The target is a PD-(D/E)XK endonuclease-like domain-containing protein from a viral metagenome.

Target sequence: MPNDQPHTIYRDKDGVRLVSVTTYIHILGSGGIVHWAWQQGVAGLDYRKVRDMYGDIGTVSHYLAFCKLTGTEPDLSGYEESILLATERPMVKFDEWLSGKKLEPVLLEEPMVSEKYRFGGTPDYYGLVDGVKTLLDFKTSNAVHQDYLYQVAAYGKLLEEHGHQVDDYRIIRFGRDEGDELEDYPCGDLTKHWDVFLSCQRIYNLQKEIRQDGKKRLVE

Starting minibinder sequence: GKKLTEEQLYRILSDRTMEAAAKAFQEVDEAGGTEEELEEAAQKVVKAAVDILDKNIKSDMFFYFAEQALDDRVFAYLEKFLKERRKRKQ

Structure prediction before any mutation:
């Protein structure tokens, strides 16, 4: 099924399960989701159904972009017509962006783990973009959110740990709303964003330790 | 047969884990075990359940949510069990 994308379990060399980039970053919460949910409620919409629909559009758009990058014919038989129609405009914009670029992929959706830093992740694209060693991350959202930059920073560290030089970091954002444009966003210097990721990881791990310590206090 | 969702698998596993915990705690208590032995039983029950999650849950965020929720549920039950046991020993 085209809409049933594989989930990756990340394990170190000893088979120990590692936490993913996105799970660590989730510790920052979804402050924008609360405001967004309020806006949907004011409009008389169930935010859960709207959220699910955008998730499906994002899944299909990502799948179609991957198919184009690999030269693979997409199988759309499992998707609702309304979802397929909603992806048409983003994909026209992606085609326009792609036609102006020379992409030479090295890694496409390859799961990776950091033994050094103890996390896992799957960068969307690493390879040459017009001759430049580039990490691309594809998003289907109405804006480039700060947590996307934390994610890209962590993916860069995964690539470097595996011997890949990264000279450019870009987010390719497919606009999902009418009138929205494709955005080719240069991430810039991600040094502080990497520090934010590490802070998320530390908070996550400390919270787990504190919970375990509290359970030990049950016994006299 | 029908393929269970990860959420459906978690719900079934959670209930089965609580049944295992109840049996394990009663067995330790009937044997005159210490509170440390009861806690060890709780940890073993949680570990067995988490091993099943690890083999069957691919969603990273759901796996860690489920792991934490199972641990919390079993240890909440342990707390209740210890309080009742202490009352019987007054």
């Amino acid at each position: 099924m085209p809409n049933d994308q594989p989930h990756t379990i990340y394990r170190d060399k000893d088979g120990v399960r590692l936490v993913s980039v996105t799970t660590y970053i989730h510790i920052l919460g979804s402050g924008g989701i609360v405001h967004w949910a309020w806006q949907q409620g004011v409009a008389g919409l169930d935010y859960r159904k709207v959220r699910d629909m955008y998730g499906d559009i994002g899944t299909v758009s990502h799948y179609l972009a991957f198919c184009k990058l690999t030269g693979t014919e997409p199988d759309l038989s499992g998707y609702e017509e309304s979802i397929l129609l909603a992806t048409e405009r983003p994909m026209v914009k992606f085609d326009e962006w792609l036609s102006g670029k020379k992409l030479e992929p090295v890694l496409l959706e390859e799961p990776m783990v950091s033994e050094k830093y103890r996390f896992g992740g799957t960068p969307d694209y690493y390879g040459l973009v017009d001759g430049v060693k580039t990490l691309l991350d594809f998003k289907t959202s109405n804006a480039v959110h700060q947590d996307y930059l934390y994610q890209v920073a962590a993916y860069g560290k995964l690539l470097e740990e595996h011997g890949h030089q990264v000279d450019d970091y870009r987010i390719i954002r497919f606009g999902r709303d009418e009138g929205d444009e494709l955005e080719d966003y240069p991430c810039g210097d991600l040094t502080k964003h990497w520090d934010v990721f590490l802070s998320c990881q530390r908070i996550y791990n400390l919270q787990k330790e504190i919970r375990q310590d509290g359970k030990k206090r049950l016994v006299e | 047969g029908k393929k269970l969702t990860e959420e459906q698998l978690y719900r079934i596993l959670s209930d089965r884990t609580m049944e295992a915990a109840a049996k394990a705690f009663q067995e330790v208590d009937e044997a005159g075990g210490t509170e440390e032995e009861l806690e060890e039983a709780a940890q073993k029950v949680v570990k067995a359940a988490v091993d099943i999650l690890d083999k069957n849950i691919k969603s990273d965020m759901f796996f860690y949510f489920a792991e934490q929720a199972l641990d919390d549920r079993v240890f909440a039950y342990l707390e209740k069990f210890l309080k009742e046991r202490r009352k019987r020993k007054q």

All structures and outcomes described here were computed from predicted interfaces rather than measured.

## Variant 1: positions 36 and 63

The binder's glutamate 36 was changed to asparagine, and phenylalanine 63 to tryptophan. Glu36, in helix 2, had grazed the target's Val219, while Phe63, in helix 3, had rested against the target's Arg17. Predicted affinity following these mutations turned out lower, and the starting sequence remained the working design. The variant could not be placed reliably on the target. The larger ring may have fitted poorly beside Arg17, but neither mutation was tested alone.

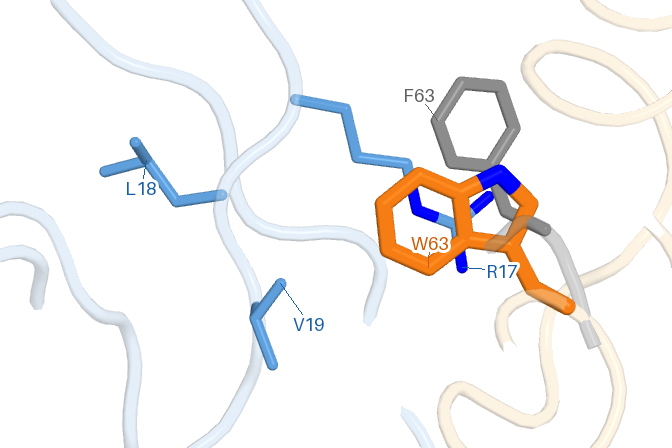
Phenylalanine 63 to tryptophan near the target's Arg17, Leu18 and Val19, with the old side chain gray, the new one orange and target residues blue. Each close-up shows one of several predicted models, with close polar atoms joined by dashes; the discussion ignores those that don't recur across predictions.

## Variant 2: positions 39 and 72

Glutamate 39 became glutamine, and aspartate 72 became asparagine. Glu39, in helix 2, had touched the target's Val219, and Asp72, in helix 3, had formed a salt bridge with the target's Arg211. For this pair, modelled binding was weaker, and both were dropped. The binding position was uncertain. Each mutation removed a negative charge, which plausibly mattered near the target's basic side chains.

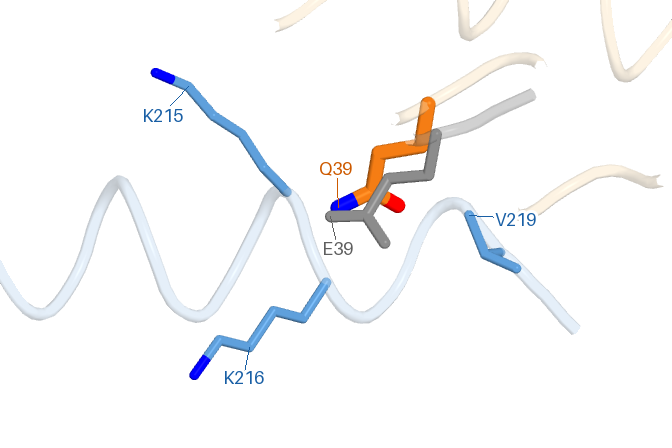
Glutamate 39 to glutamine, with the target's Lys215, Lys216 and Val219.

## Variant 3: position 36

Glutamate 36, at the fringe of the target's Val219, was changed to glutamine. Introducing this mutation left predicted affinity about the same, so it was not kept. Gln36 made the same glancing contact, suggesting that the charge here contributed little.

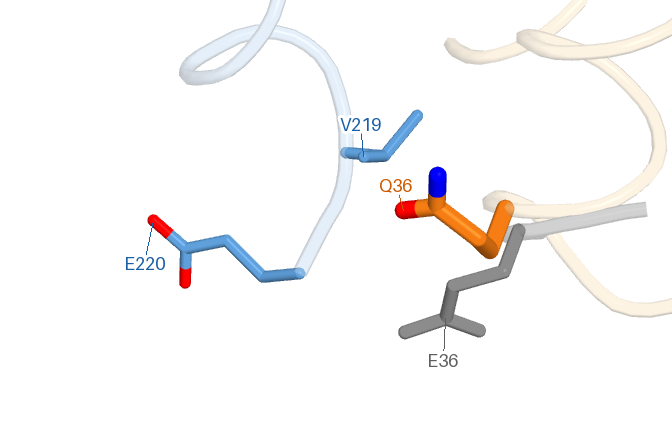
Glutamate 36 to glutamine, with the target's Val219 and Glu220.

## Variant 4: position 63

Phenylalanine 63, which lay against the target's Arg17, was changed to proline. Computed affinity turned out far lower, and the mutation was rejected. No dependable binding arrangement emerged. Proline removed the aromatic surface and, lacking a backbone amide hydrogen, may also have distorted the early part of helix 3.

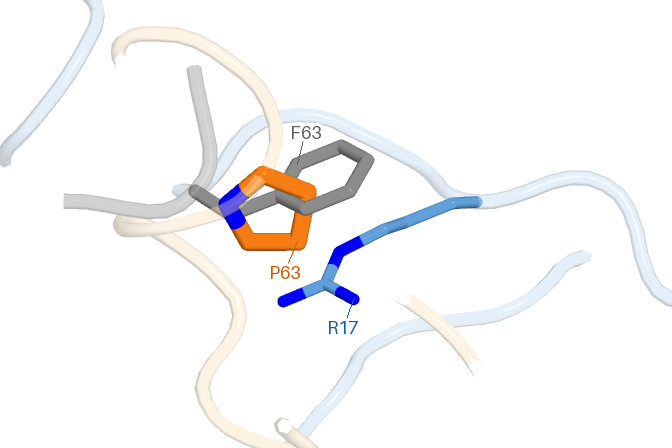
Phenylalanine 63 to proline, overlaid on the earlier design's pose, with the target's Arg17.

## Variant 5: positions 63 and 64

Phenylalanine 63 became tyrosine, and tyrosine 64 became glutamine. Both helix 3 rings had contacted the target's Arg17, and Tyr64 had also reached its Val19. For these mutations, predicted binding was stronger, and the variant became the working design.

Tyr63 kept the Arg17 contact, while Gln64 lay against the target's Thr23 and hydrogen-bonded to its Tyr204. The binder's Asp60 also gained a salt bridge with Arg17. A slimmer, polar residue at 64 may have suited those hydroxyl-bearing partners and left Arg17 freer to pair with Asp60, although the mutations shared the credit.

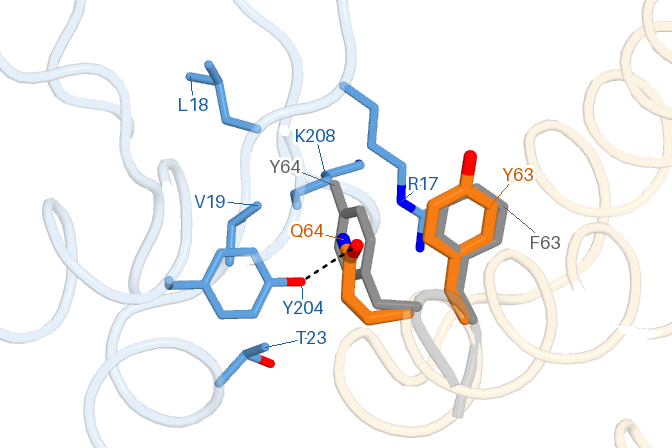
Tyrosine 64 to glutamine and phenylalanine 63 to tyrosine, with target residues including Arg17, Thr23 and Tyr204.

## Variant 6: positions 58 and 59

In the loop before helix 3, lysine 58 was changed to proline and serine 59 to aspartate. Both had touched the target's His7, and Lys58 also met its Ile9. Introducing the pair kept expected affinity roughly level, and neither was retained. Pro58 contacted only His7, Asp59 brushed the target's Arg17, and the binder's Asp71 gained a hydrogen bond to the target's Gln212. The gains and losses may have cancelled.

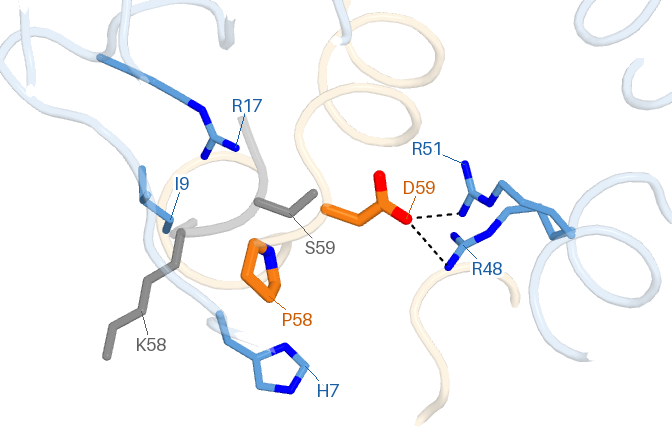
Lysine 58 to proline and serine 59 to aspartate, with target residues including His7, Ile9 and Arg17.

## Variant 7: position 59

Serine 59, the loop residue beside the target's His7, was changed to asparagine. Predicted affinity turned out higher, and Asn59 joined the working design. It touched the same histidine, so the contacts did not explain the gain. Asparagine may have fitted there more closely or favored the turn into helix 3.

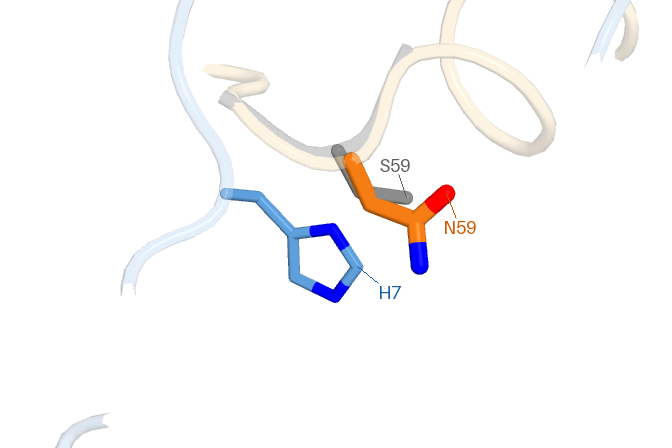
Serine 59 to asparagine, with the target's His7.

## Variant 8: positions 54 and 82

Aspartate 54 became leucine, and leucine 82 became glutamine. Asp54, in helix 2, had held the target's Arg11 and Arg17 through salt bridges and backbone hydrogen bonds. Leu82, in helix 3, had leaned on the target's Leu218. For this variant, computed binding was much weaker, and it was discarded. Its placement on the target was unreliable. Losing a charge beside the arginines, putting a polar group against Leu218, or both could have been responsible.

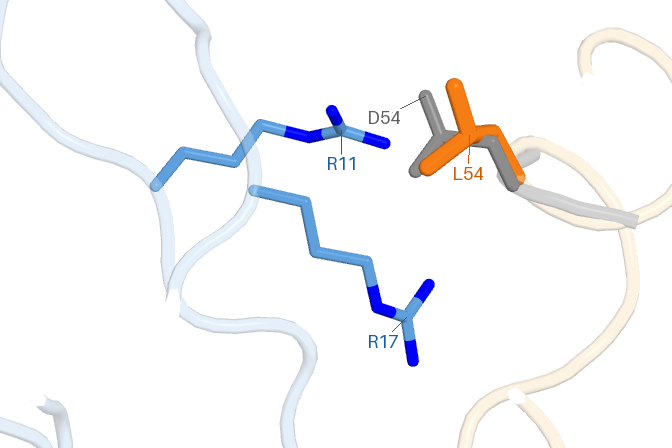
Aspartate 54 to leucine, overlaid on the earlier design's pose, with the target's Arg11 and Arg17.

## Variant 9: positions 59 and 64

Asparagine 59 was changed to aspartate, and glutamine 64 back to tyrosine. Asn59 had touched the target's His7, and Gln64 had engaged its Thr23 and Tyr204. Introducing these mutations sharply lowered predicted affinity, so the working design stood.

Asp59 made no consistent contact, and Tyr64 met only the target's Val19. The binder's Asp60 lost its Arg17 salt bridge and Val19 contact, and the binder's Met61 lost a backbone hydrogen bond to Thr23. Since variant 6 had tolerated Asp59, the bulky tyrosine was the likelier cause of this disruption.

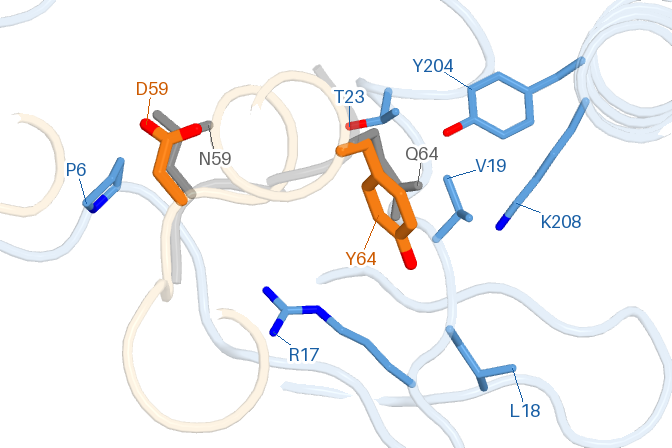
Glutamine 64 to tyrosine and asparagine 59 to aspartate, with target residues including Arg17, Val19, Thr23 and Tyr204.

## Variant 10: positions 53 and 75

Leucine 53 became methionine, and phenylalanine 75 became histidine. Leu53, in helix 2, had skimmed the target's Arg17, while Phe75, in helix 3, had lain against its Lys215 and Leu218. Modelled affinity turned out higher, and both mutations were carried forward.

Each new residue kept its predecessor's contacts. The binder's Asp54 gained packing against Arg17, while its Glu39 lost touch with the target's Val219. Histidine may have offered a more polar ring beside the lysine, or flexible methionine may have let Asp54 settle closer; their effects were not separated.

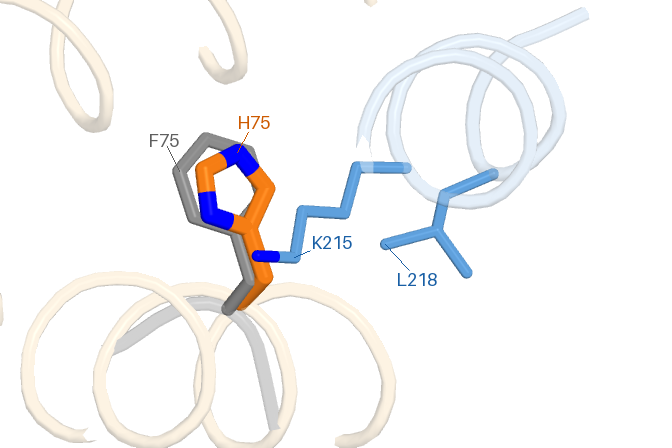
Phenylalanine 75 to histidine, with the target's Lys215 and Leu218.

## Variant 11: positions 35 and 86

Glutamate 35 was changed to arginine, and arginine 86 to asparagine. Glu35, in helix 2, had touched the target's Val219 and hydrogen-bonded to the backbone of its Glu220, despite their like charges. Arg86, in helix 3, had made a salt bridge with Glu220 and a hydrogen bond to the backbone of the target's Leu218. For this pair, predicted binding was weaker, and neither was kept.

Arg35 shifted onto Leu218, while the binder's His75 and Glu79 lost contact with that leucine. Asn86 touched Glu220 and bonded to its backbone, but could form no salt bridge. Removing the charge repulsion apparently did not make up for this rearrangement.

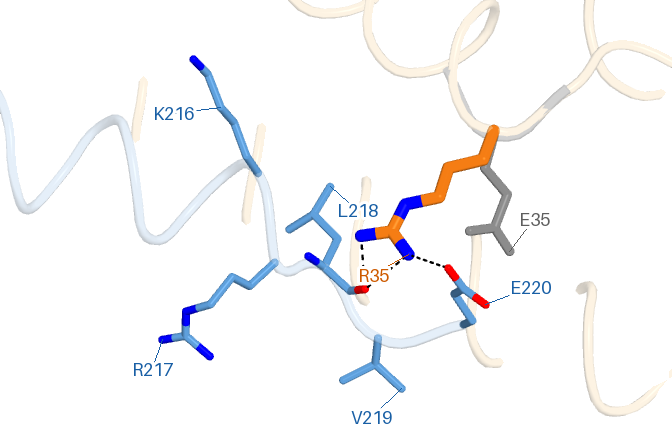
Glutamate 35 to arginine, with target residues including Leu218, Val219 and Glu220.

## Variant 12: positions 36 and 63

Glutamate 36, marginally touching the target's Val219, became isoleucine, and tyrosine 63, against the target's Arg17, became valine. Introducing them greatly reduced computed affinity, and both were rejected. The model found no trustworthy bound position. Valine lacked a flat face for the arginine, and both new residues were beta-branched, which may have weakened their helices.

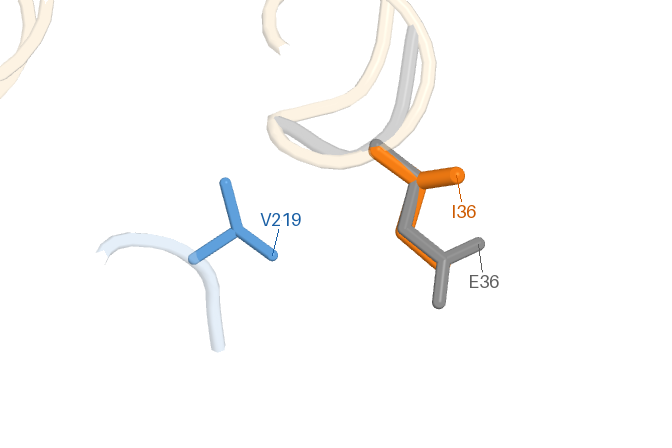
Glutamate 36 to isoleucine, overlaid on the earlier design's pose, with the target's Val219.

## Variant 13: position 71

Aspartate 71, in helix 3, was changed to tryptophan. It had hydrogen-bonded to the target's Gln212 and formed a salt bridge with its Lys215. Predicted affinity turned out lower, so Asp71 stayed.

Trp71 lay against Lys215 but made neither polar interaction. Elsewhere in the binder, Glu39 regained the target's Val219 and Glu67 paired with the target's Lys208, while Glu35 lost its backbone bond to Glu220. The new contacts seemingly could not replace a well-placed carboxylate.

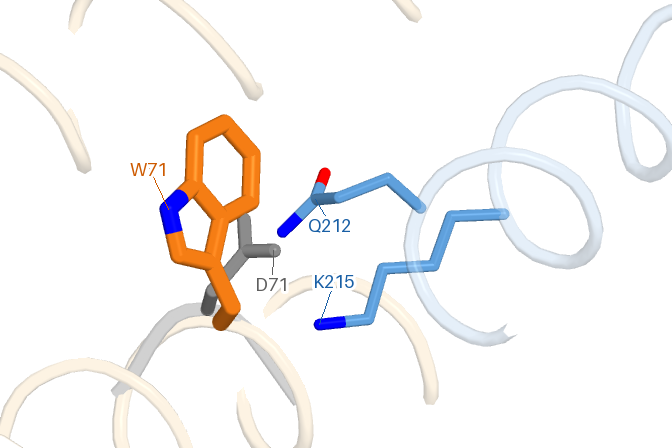
Aspartate 71 to tryptophan, with the target's Gln212 and Lys215.

## Variant 14: positions 35 and 72

Glutamate 35 became lysine, and aspartate 72 became proline. Glu35 had engaged the target's Val219 and Glu220, and Asp72 by now formed its salt bridge with the target's Lys215. For these mutations, expected binding was far weaker, and the variant was set aside. It had no well-defined position on the target. Proline removed the salt bridge and probably disturbed the middle of helix 3, though the charge reversal at 35 may have contributed.

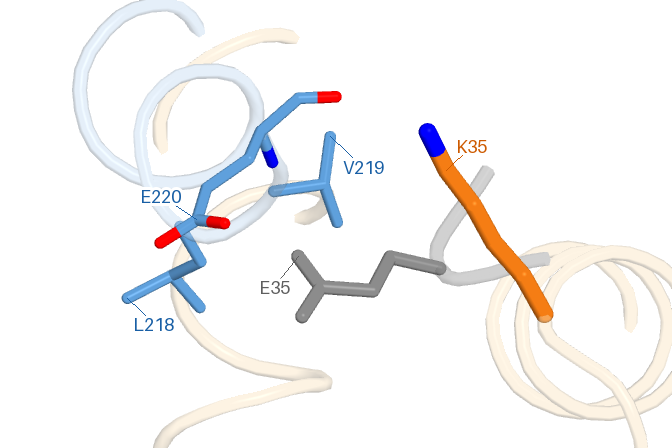
Glutamate 35 to lysine, overlaid on the earlier design's pose, with the target's Leu218, Val219 and Glu220.

## Variant 15: positions 35 and 59

Glutamate 35, beside the target's Val219 and Glu220, and asparagine 59, beside its His7, were both changed to aspartate. Introducing them left predicted affinity essentially steady, and the working design was unchanged.

Asp35 kept Val219 but lost the backbone hydrogen bond, and Asp59 still touched His7. The binder's Glu39 regained Val219, while its Arg86 lost the packing and salt bridge with Glu220. That bridge therefore appeared dispensable here, and the tolerance of Asp59 again pointed to Tyr64 in variant 9.

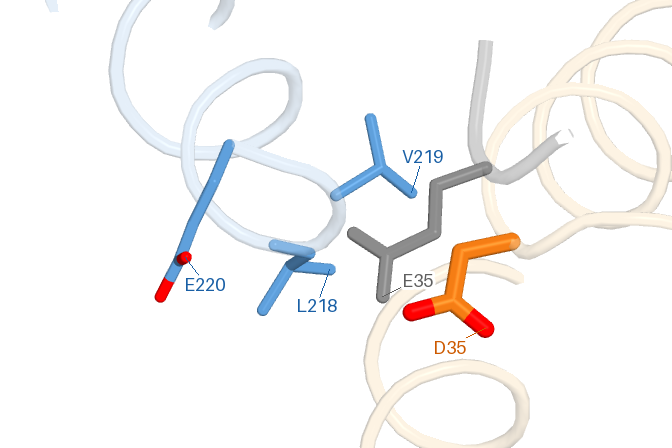
Glutamate 35 to aspartate, with the target's Leu218, Val219 and Glu220.

## Variant 16: position 65

Phenylalanine 65, a helix 3 residue without consistent target contact, was changed to alanine. Computed affinity turned out about the same, and the mutation was not adopted. Ala65 also stayed clear of the target, which probably explained the small effect.

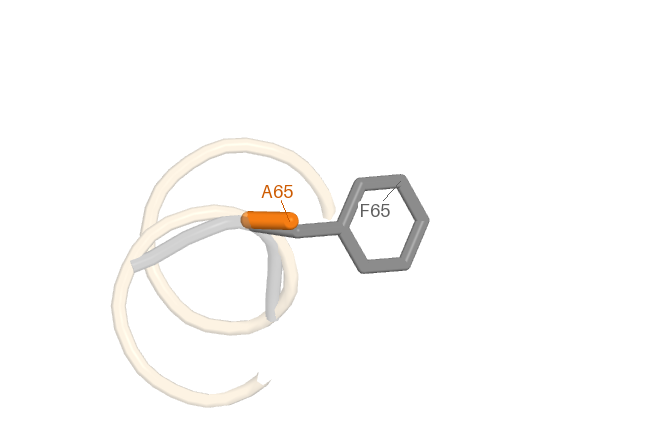
Phenylalanine 65 to alanine, with no target residue close enough to draw.

## Variant 17: position 89

Lysine 89, late in helix 3 and with no lasting target contact, was changed to leucine. For this mutation, predicted binding held steady, and Lys89 was retained. Leucine found no partner either, so the position seemed to lie outside the interface.

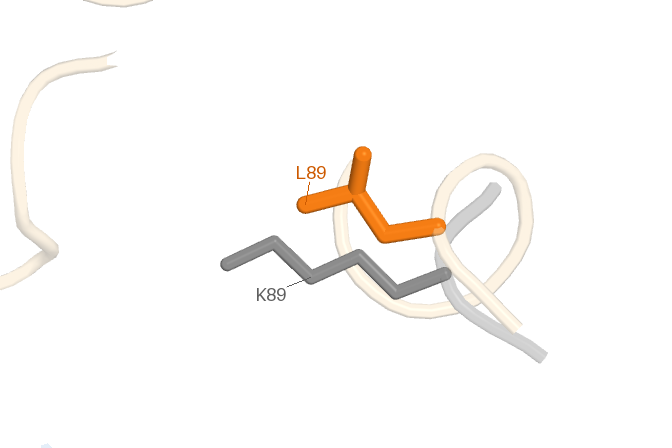
Lysine 89 to leucine, with no target residue near enough to show.

## The final design and the target's preferences

The best design was variant 10, carrying Met53, Asn59, Tyr63, Gln64 and His75. Its interface was modelled with confidence, and its predicted binding was far stronger than that of the starting design.

Final sequence: GKKLTEEQLYRILSDRTMEAAAKAFQEVDEAGGTEEELEEAAQKVVKAAVDIMDKNIKNDMFYQFAEQALDDRVHAYLEKFLKERRKRKQ

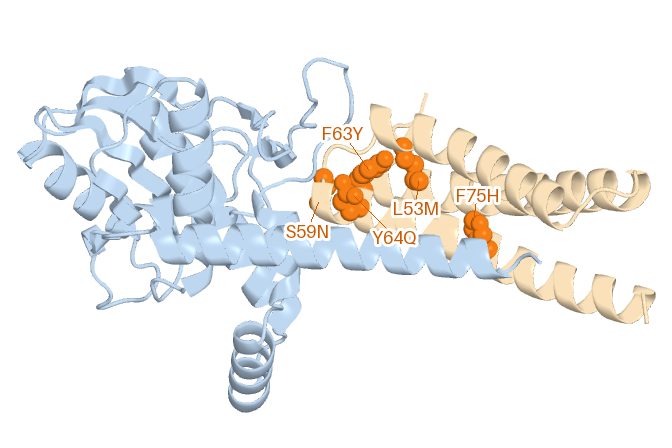
The final complex, with the target pale blue, the binder pale orange and side chains that differ from the start as orange spheres.

Around the target's Arg11 and Arg17, the predictions favored acidic side chains at binder positions 54 and 60 and a tyrosine-sized ring at 63. They favored glutamine at 64, reaching the target's Thr23 and Tyr204, and asparagine at 59 beside its His7. Further along helix 3, they favored aspartates at 71 and 72 facing the target's Lys215. The target's Leu218 was covered by the binder's His75, Glu79 and Leu82, while an acidic residue at binder position 35 met the target's Val219. Many of these preferences, including Met53 and His75, rested on paired mutations and remained tentative.

The predictions argued most directly against proline at 63 and tryptophan at 71. Paired mutations also cautioned against tryptophan or valine at 63, tyrosine at 64, proline at 72, a basic residue at 35, and removing the charge at 54 or 72. The mutations tried at 65 and 89, away from the target, offered no predicted gain.